# An antibody Fv against an EthD domain-containing protein

The target, an EthD domain-containing protein from Leotiomycetes: MAPPGLLWVNSKITSPQVSKDSFNKWYNQVHIPDIFASQGIESACRYKSTNPSADHPYLALYHIKDLDFLISAEFQAIPRTSTDYFPGPTHLCFDYAHFTSRIYEHIDTYEPDPVVSAAQRILISLL

The starting Fv: VH: EVQLVESGGGLMRPGGSLKLSCAASGFDFDEYIMSWVRQTPEKRLEWVAYIFWASTLTYYADTEKGRFTISRDNAKNTLYLQLSSLKIEDTAMYYCVRSDFENYDKFYWGQGTSVTVSS VL: DIKMTQSPSSMYASLGERVTFTCKASQDRSYGLSWFQQRPGKSPKTLIYRIYKLQDGVPSRFSGSGSGQDYSLTISSLEYEDMGVYFCLQAANPPRTFGGGTKLELK

Modelled complex:
């Protein structure tokens, strides 16, 4: 069992054949759902840099429960092609965008003022 | 220029142990996935192991089944393979290989070090 | 495991000829396929990655093509330095598997 961690992914579009709207639609509607279908991640968030001059303006963060997922057959099986969003002949996202990744091991989580469900508190008090 | 230089190979008897080294230069070693690939006397190529830049993520081929240990020392820009319980079928040229996470099939090959296991 | 089949095991060609190597996958996910050259007595050298992409420092006479289960490496005009063995590798599905190689010899 490997520890939990984070997969940090920056990206930029490298081809005029793929628009910003098309790339982000693929990412949000196809790629992230495909990653969740692998069952190797707990959460995903996407961000765009506020710096208009950022070299890799898009960021995706994936919380990974077991970092051994990143060397697994399940991770490798995540689709990287889409005929709807990437031109041929390969339809491969890597031919139209550049991705750089960082892998981090989880150290700790801080949640100031944790929220307890109000419904759960009401249920307990009625007992 | 990417340079990968293996060393530590030799002639061994079955059951012996050997530690291979790969000295890396010309790139930021700690940003890359490092692998060992071997070529048998029959010229077949086989993936042995790889290790991510964090030494906690490693992969081993089933054929070694706990006999080999891959490791790296990022401060020394060096990749290692500890071979234990050597068998005659482990006879091969052992290559150090660099790849990255995104372009995982874009390989840079070392020069190789020869391991011979015979009775 | 995905089996990679290369045939023939040997070919002969003359300088200046167009040479095509083939590699057949037992199954493929279509993008993690590489080609390597091994000259006599030397280590392997990557020529092509991601089916089509030329590795740094590789001459433009080398090209890759293919899809599905069938892949090719082409040398547009054979040079003396191109003698050696050519291997394919699939890296799309673990475990990573190599073809058996095709030896290219001068006629």
């Amino acid at each position: 069992m490997a520890p939990p961690g984070l997969l940090w992914v920056n990206s930029k579009i490298t081809s005029p054949q793929v628009s910003k709207d098309s790339f982000n639609k693929w990412y949000n509607q196809v790629h992230i759902p495909d990653i969740f279908a692998s069952q190797g991640i707990e959460s995903a968030c996407r961000y765009k840099s506020t710096n208009p001059s950022a070299d890799h303006p898009y960021l995706a963060l994936y919380h990974i429960k077991d970092l051994d997922f990143l060397i697994s057959a399940e991770f490798q099986a995540i689709p990287r092609t889409s005929t709807d969003y990437f031109p041929g002949p390969t339809h491969l996202c890597f031919d139209y965008a550049h991705f750089t990744s960082r892998i981090y091991e989880h150290i700790d989580t801080y949640e100031p003022d944790p929220v307890v469900s109000a419904a759960q508190r009401i249920l307990i008090s009625l007992l | 220029e990417v340079q990968l230089v293996e060393s530590g190979g030799g002639l061994m008897r079955p059951g012996g142990s050997l530690k291979l080294s790969c000295a890396a230069s010309g790139f930021d070693f700690d940003e890359y996935i490092m692998s060992w690939v071997r070529q048998t006397p029959e010229k077949r190529l086989e993936w042995v192991a790889y290790i991510f830049w964090a030494s906690t993520l490693t992969y081993y081929a089933d054929t070694e089944k706990g006999r080999f240990t891959i490791s790296r020392d990022n401060a020394k820009n060096t990749l290692y393979l500890q071979l234990s319980s050597l068998k005659i079928e482990d006879t091969a040229m052992y290559y150090c290989v660099r790849s990255d996470f995104e372009n995982y099939d874009k390989f840079y090959w070392g020069q190789g070090t020869s391991v011979t296991v015979s009775s | 495991d995905i089996k990679m089949t290369q045939s023939p095991s040997s070919m002969y060609a003359s300088l200046g000829e167009r040479v095509t190597f083939t590699c057949k996958a037992s199954q493929d996910r279509s993008y993690g396929l590489s080609w390597f050259q091994q000259r006599p007595g030397k280590s392997p050298k990557t020529l092509i990655y991601r089916i089509y992409k030329l590795q740094d420092g590789v001459p433009s006479r080398f090209s890759g093509s293919g899809s599905g289960q069938d892949y090719s490496l082409t040398i547009s005009s054979l040079e003396y330095e191109d003698m050696g063995v050519y291997f394919c590798l699939q890296a799309a599905n673990p475990p990573r598997t190599f073809g058996g190689g095709t030896k290219l010899e001068l006629k």

The site combined a hydrophobic helical stretch (L67, L70, I71, F75), a strand surface (L7, V9, F99 to I103) and a flank around R80, L92, F94 and D95. Binder residues carry H: or L: for the heavy or light chain and are numbered sequentially along each chain; unprefixed residues belong to the target.

All structures and changes in binding were computed, and none was checked by measurement. Each round was compared with the parent sequence, the best design up to that point.

## The light-chain flank and the heavy-chain aromatics

Round 1 introduced L:Y31R and L:Y52R, which were predicted to make a plainly poorer binder. L:Y31 had rested against R80, L92 and F94. Arginine gave that up for packing and a backbone hydrogen bond at Q76, and brought its positive charge close to R80. Since L:R52 kept the contact with T90, lost packing and repulsion at L:31 were the likelier causes.

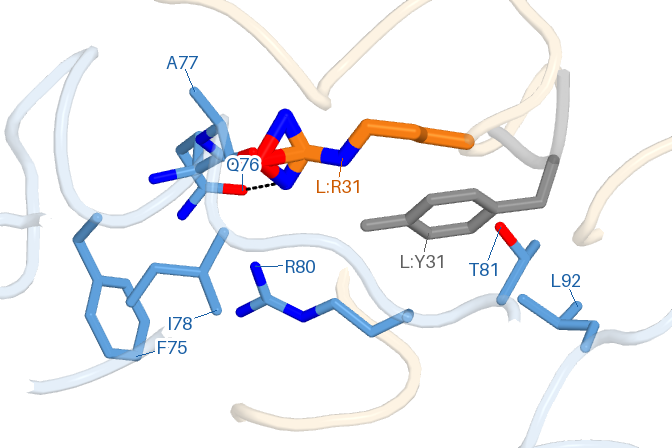
L:Y31R near Q76, R80 and L92, with the old side chain in gray, the new one in orange and target residues in blue. Dashes in these pictures mark polar contacts in a single prediction; the text follows the consensus of the predictions, so the two can differ.

For the round 2 variant, H:W53M with L:R29W, the modelled interface bound about as before. Methionine packed on I103 as tryptophan had, suggesting that this contact did not require a large ring. Neither residue at L:29 engaged the target steadily.

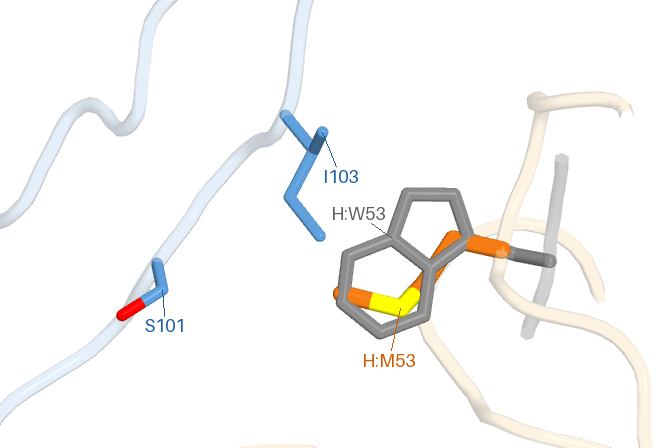
H:W53M beside S101 and I103.

With H:F52D and H:F101Y in round 3, predicted affinity fell sharply. H:F52 had covered I71 and I103, while H:F101 had lain against L7, F75, S101 and I103. The variant could not be placed reliably, so its contacts were unknown. A charge or a hydroxyl is costly to bury against hydrophobic surface, and either mutation could have been responsible.

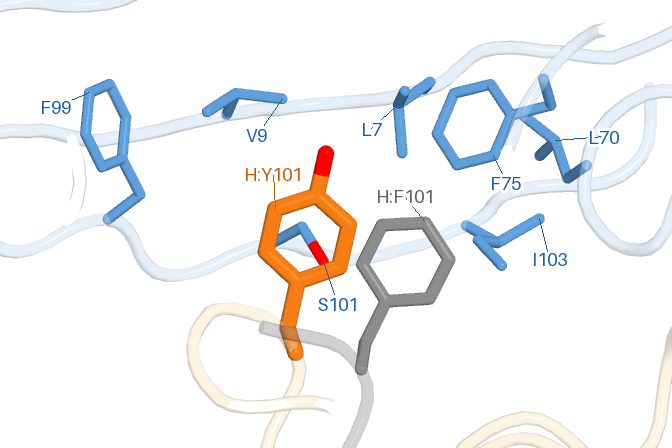
H:F101Y among L7, F75, S101 and I103.

In round 4, L:R29I and L:A92G seemed inconsequential for predicted binding. L:29 again had no lasting contact, and L:92 only grazed Q76 with or without its methyl group. H:E102 picked up packing on F94, to no evident benefit, and the parent sequence remained the starting design.

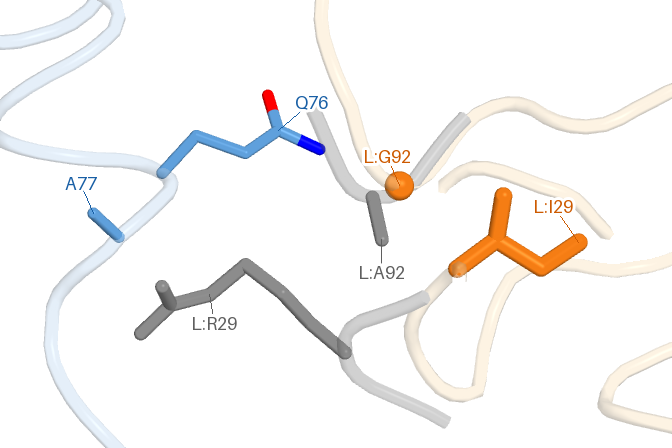
L:A92G and L:R29I, shown with Q76 and A77.

## CDR-H3 and the residues facing D95

Round 5 combined H:E102F and L:K53Q, and was predicted to leave binding essentially unchanged. H:E102 had packed on F99 and T100 and hydrogen-bonded to S101, including its backbone. Phenylalanine traded those bonds for broader packing on V9, F94, F99, T100 and S101, while H:F101 lost touch with S101. At L:53, the salt bridge to D95 became a hydrogen bond. Gains and losses may have cancelled, and neither mutation was kept from this round.

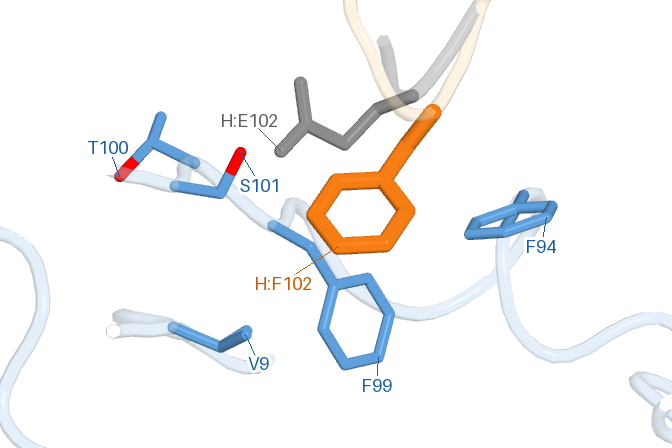
H:E102F against V9, F94, F99, T100 and S101.

For round 6, H:F101L with L:R50N, the interface was computed to bind far worse, and no trustworthy arrangement of the complex emerged. Leucine offered less surface than the ring that had spanned L7, F75 and I103. Asparagine lacked the reach and charge with which L:R50 had packed on L92 and F94, hydrogen-bonded to the F94 backbone and paired with D95. The two possible losses could not be separated.

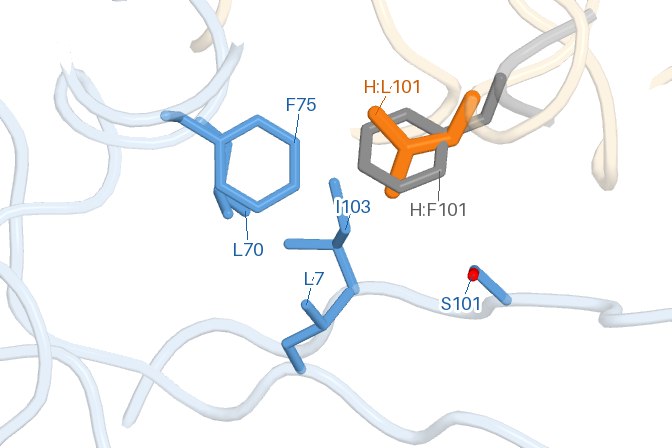
H:F101L among L7, F75 and I103.

## CDR-H2, CDR-L3 and the surface around I71

With H:A54T and L:P94N in round 7, predicted affinity rose. L:P94 had packed on A73 and Q76. Asparagine instead hydrogen-bonded to the backbone of I71, and its own backbone bonded to Q76. Unlike proline, it has hydrogen-bond donors, which plausibly explained the gain. H:54 made no steady contact before or after, though an indirect contribution remained possible, and H:L57 lost its packing on I103. Both mutations entered the parent sequence.

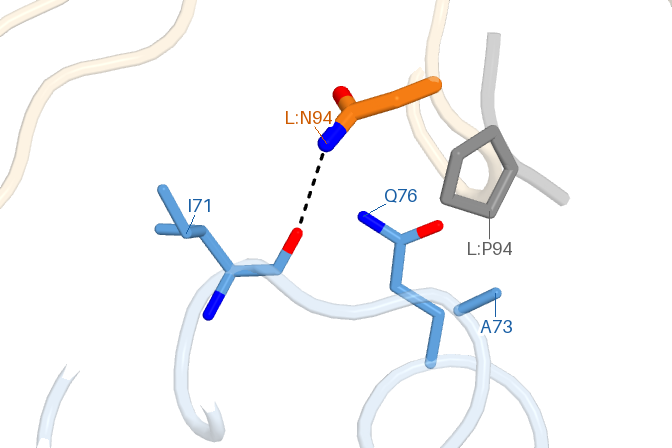
L:P94N beside I71, A73 and Q76.

In round 8, H:T56S and L:R50D appeared strongly unfavorable to predicted binding, leaving no dependable model of the complex. H:T56 had packed on P3, and serine removed its methyl group. L:R50 had packed on L92 and F94; aspartate was much shorter and would bring negative charge toward D95. Both replacements of L:R50 had now accompanied large losses, although neither was tested alone.

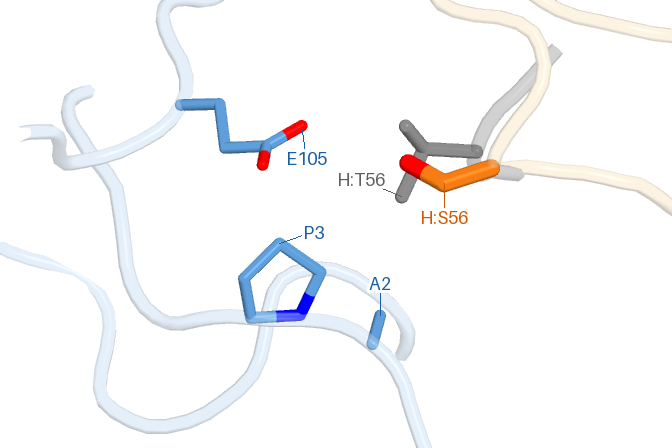
H:T56S near A2, P3 and E105.

Round 9 brought H:E102M, L:Y52T and L:N94Q, predicted to give a poorer binder than the parent sequence. Methionine packed on V9, F94 and F99 but gave up the T100 contact and the hydrogen bonds to S101. L:T52 no longer reached T90. L:Q94, one methylene longer than asparagine, lost the bonds to I71 and Q76 and merely brushed them. Each mutation removed something, so the cost may have been shared.

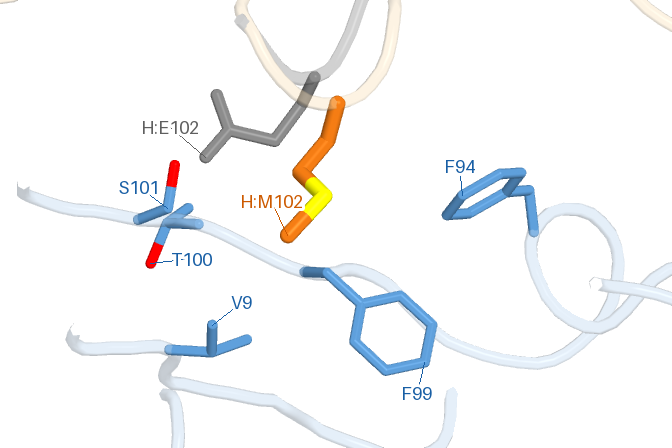
H:E102M near V9, F94, F99 and S101.

For the round 10 variant, H:L57V, H:E102F and L:R29V, the modelled interface bound better. H:57 shifted from packing on L67 and L70 to L67 and I71, while H:F52 gained L70 and H:Y59 gained I71. H:F102 again replaced hydrogen bonds with broad packing from V9 to the F99–S101 strand, and H:F101 again lost S101. L:V29 made no steady contact. Because H:E102F had brought no net gain in round 5, the benefit may have depended on the repacked CDR-H2 or on retaining L:K53. All three mutations were carried forward.

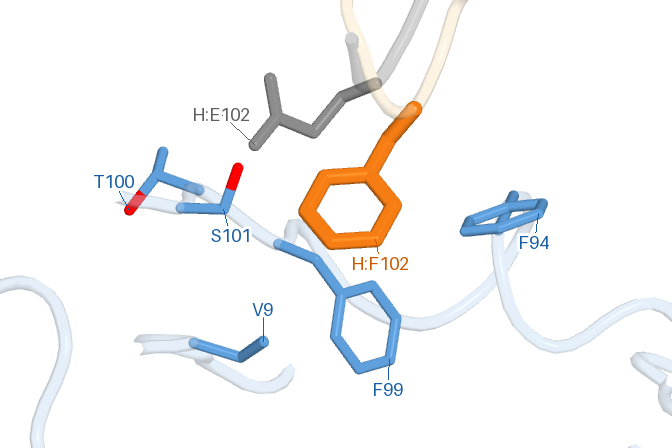
H:E102F with V9, F94, F99, T100 and S101.

With H:F52Y, H:T54G and L:N93Y in round 11, computed affinity dropped steeply. H:Y52 kept the packing on L70, I71 and I103 and even added a hydrogen bond to the L70 backbone. H:G54 lost a faint contact with I103, and L:93 skimmed Q76 as before. These contacts did not explain so large a loss; burial of the hydroxyl or a more flexible loop might have contributed.

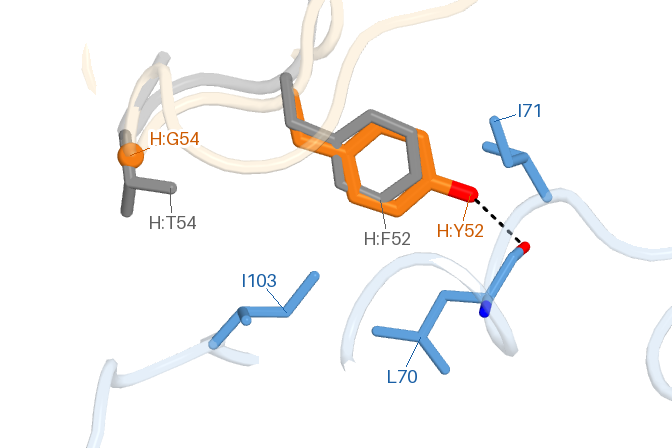
H:F52Y and H:T54G near L70, I71 and I103.

## The strand around I103 and the edges of the site

In round 12, H:W53Q and H:N103Q looked favorable to predicted binding. H:W53 had packed on R102 and I103, whereas glutamine only brushed S101 and I103. However, H:T54 now packed on I103, and H:F101 gained S101 and I103. H:Q103 lightly touched H98, which asparagine had not steadily reached, and L:K53 lost its salt bridge with D95. Removing the bulky ring may have let its neighbors settle onto the strand, though the mutations were not isolated. Both joined the parent sequence.

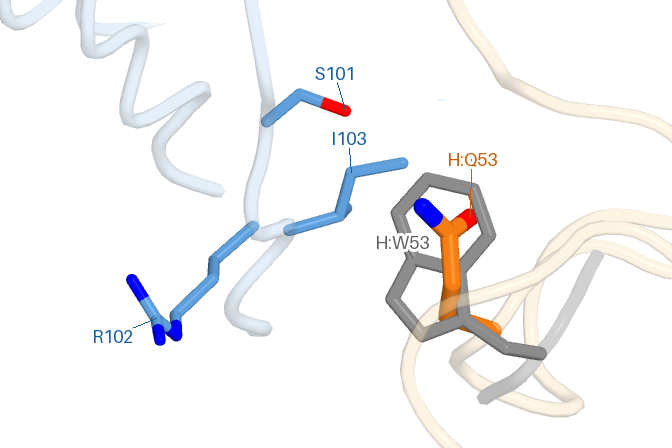
H:W53Q beside S101, R102 and I103.

Round 13 tried H:Q53I, H:Q103N and L:K53F, which were predicted to yield a much poorer binder. Isoleucine made only glancing contacts with S101, R102 and I103, and the return to asparagine lost the touch on H98. L:F53 packed on D95, which lysine had only grazed, while L:Y52 lost its own packing there. A nonpolar ring is a poor partner for a carboxylate, so that exchange was one plausible cause.

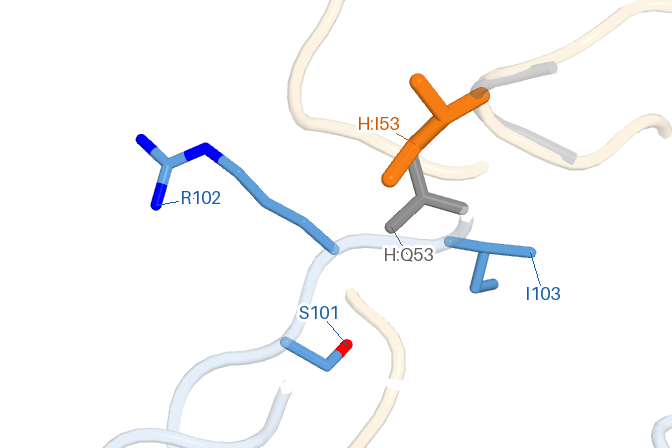
H:Q53I beside S101, R102 and I103.

For round 14, H:E31D, H:Y59S and L:N94M, the interface was expected to bind far worse. H:D31 formed a salt bridge with R102, which glutamate had hardly reached. But H:S59 lost the tyrosine's packing on I71, L:M94 lost the hydrogen bond to the I71 backbone, and L:Y52 came off D95. The weakened hold on I71 probably outweighed the new ion pair.

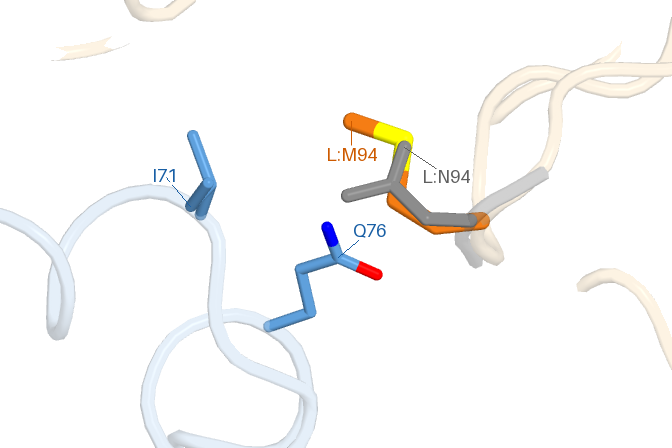
L:N94M near I71 and Q76.

## The complete interface

The best design came from round 12 and carried H:W53Q, H:A54T, H:L57V, H:E102F, H:N103Q, L:R29V and L:P94N. It was predicted to bind far better than the starting Fv, with a confidently modelled interface.

Its sequence: VH: EVQLVESGGGLMRPGGSLKLSCAASGFDFDEYIMSWVRQTPEKRLEWVAYIFQTSTVTYYADTEKGRFTISRDNAKNTLYLQLSSLKIEDTAMYYCVRSDFFQYDKFYWGQGTSVTVSS VL: DIKMTQSPSSMYASLGERVTFTCKASQDVSYGLSWFQQRPGKSPKTLIYRIYKLQDGVPSRFSGSGSGQDYSLTISSLEYEDMGVYFCLQAANNPRTFGGGTKLELK

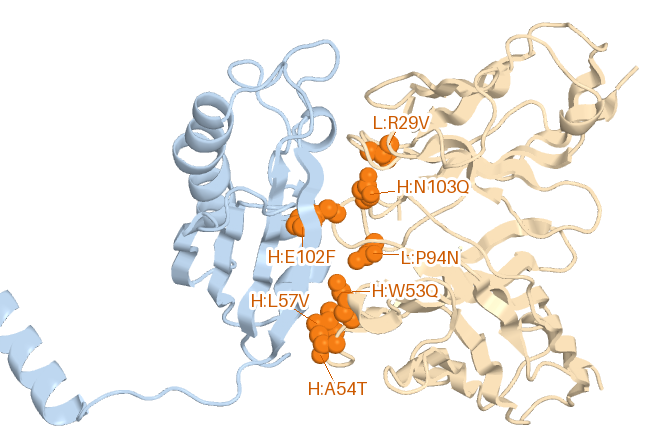
The whole final complex, with the target in pale blue, the binder in pale orange and side chains that differ from the start as orange spheres.

## What this target wants

The predictions favored a hydrophobic center with specific polar contacts around it, though mutations came in groups and single-position preferences remain inferences. H:F52 covered L70, I71 and I103, with H:Y50, H:V57 and H:Y59 also packing on I71. H:F101 spanned L7, L70, F75 and I103, and H:F102 covered V9, F94 and F99. Phenylalanine suited these three central positions. Nearby, H:T54 packed on I103, and H:T56 met P3 and hydrogen-bonded to E105.

On the light chain, the models favored tyrosine at L:31 against R80, L92 and F94, a long positive arginine at L:50 reaching F94 and D95, and tyrosine at L:52 beside T90 and D95. L:94 was best served by asparagine, a short donor to the I71 backbone. H:53 did not need a large ring, and L:29 tolerated varied side chains.

The predictions argued against polar or smaller replacements for H:F52 and H:F101, positive charge beside R80, an acid or bare aromatic ring facing D95, and trading contacts on I71 for a peripheral salt bridge.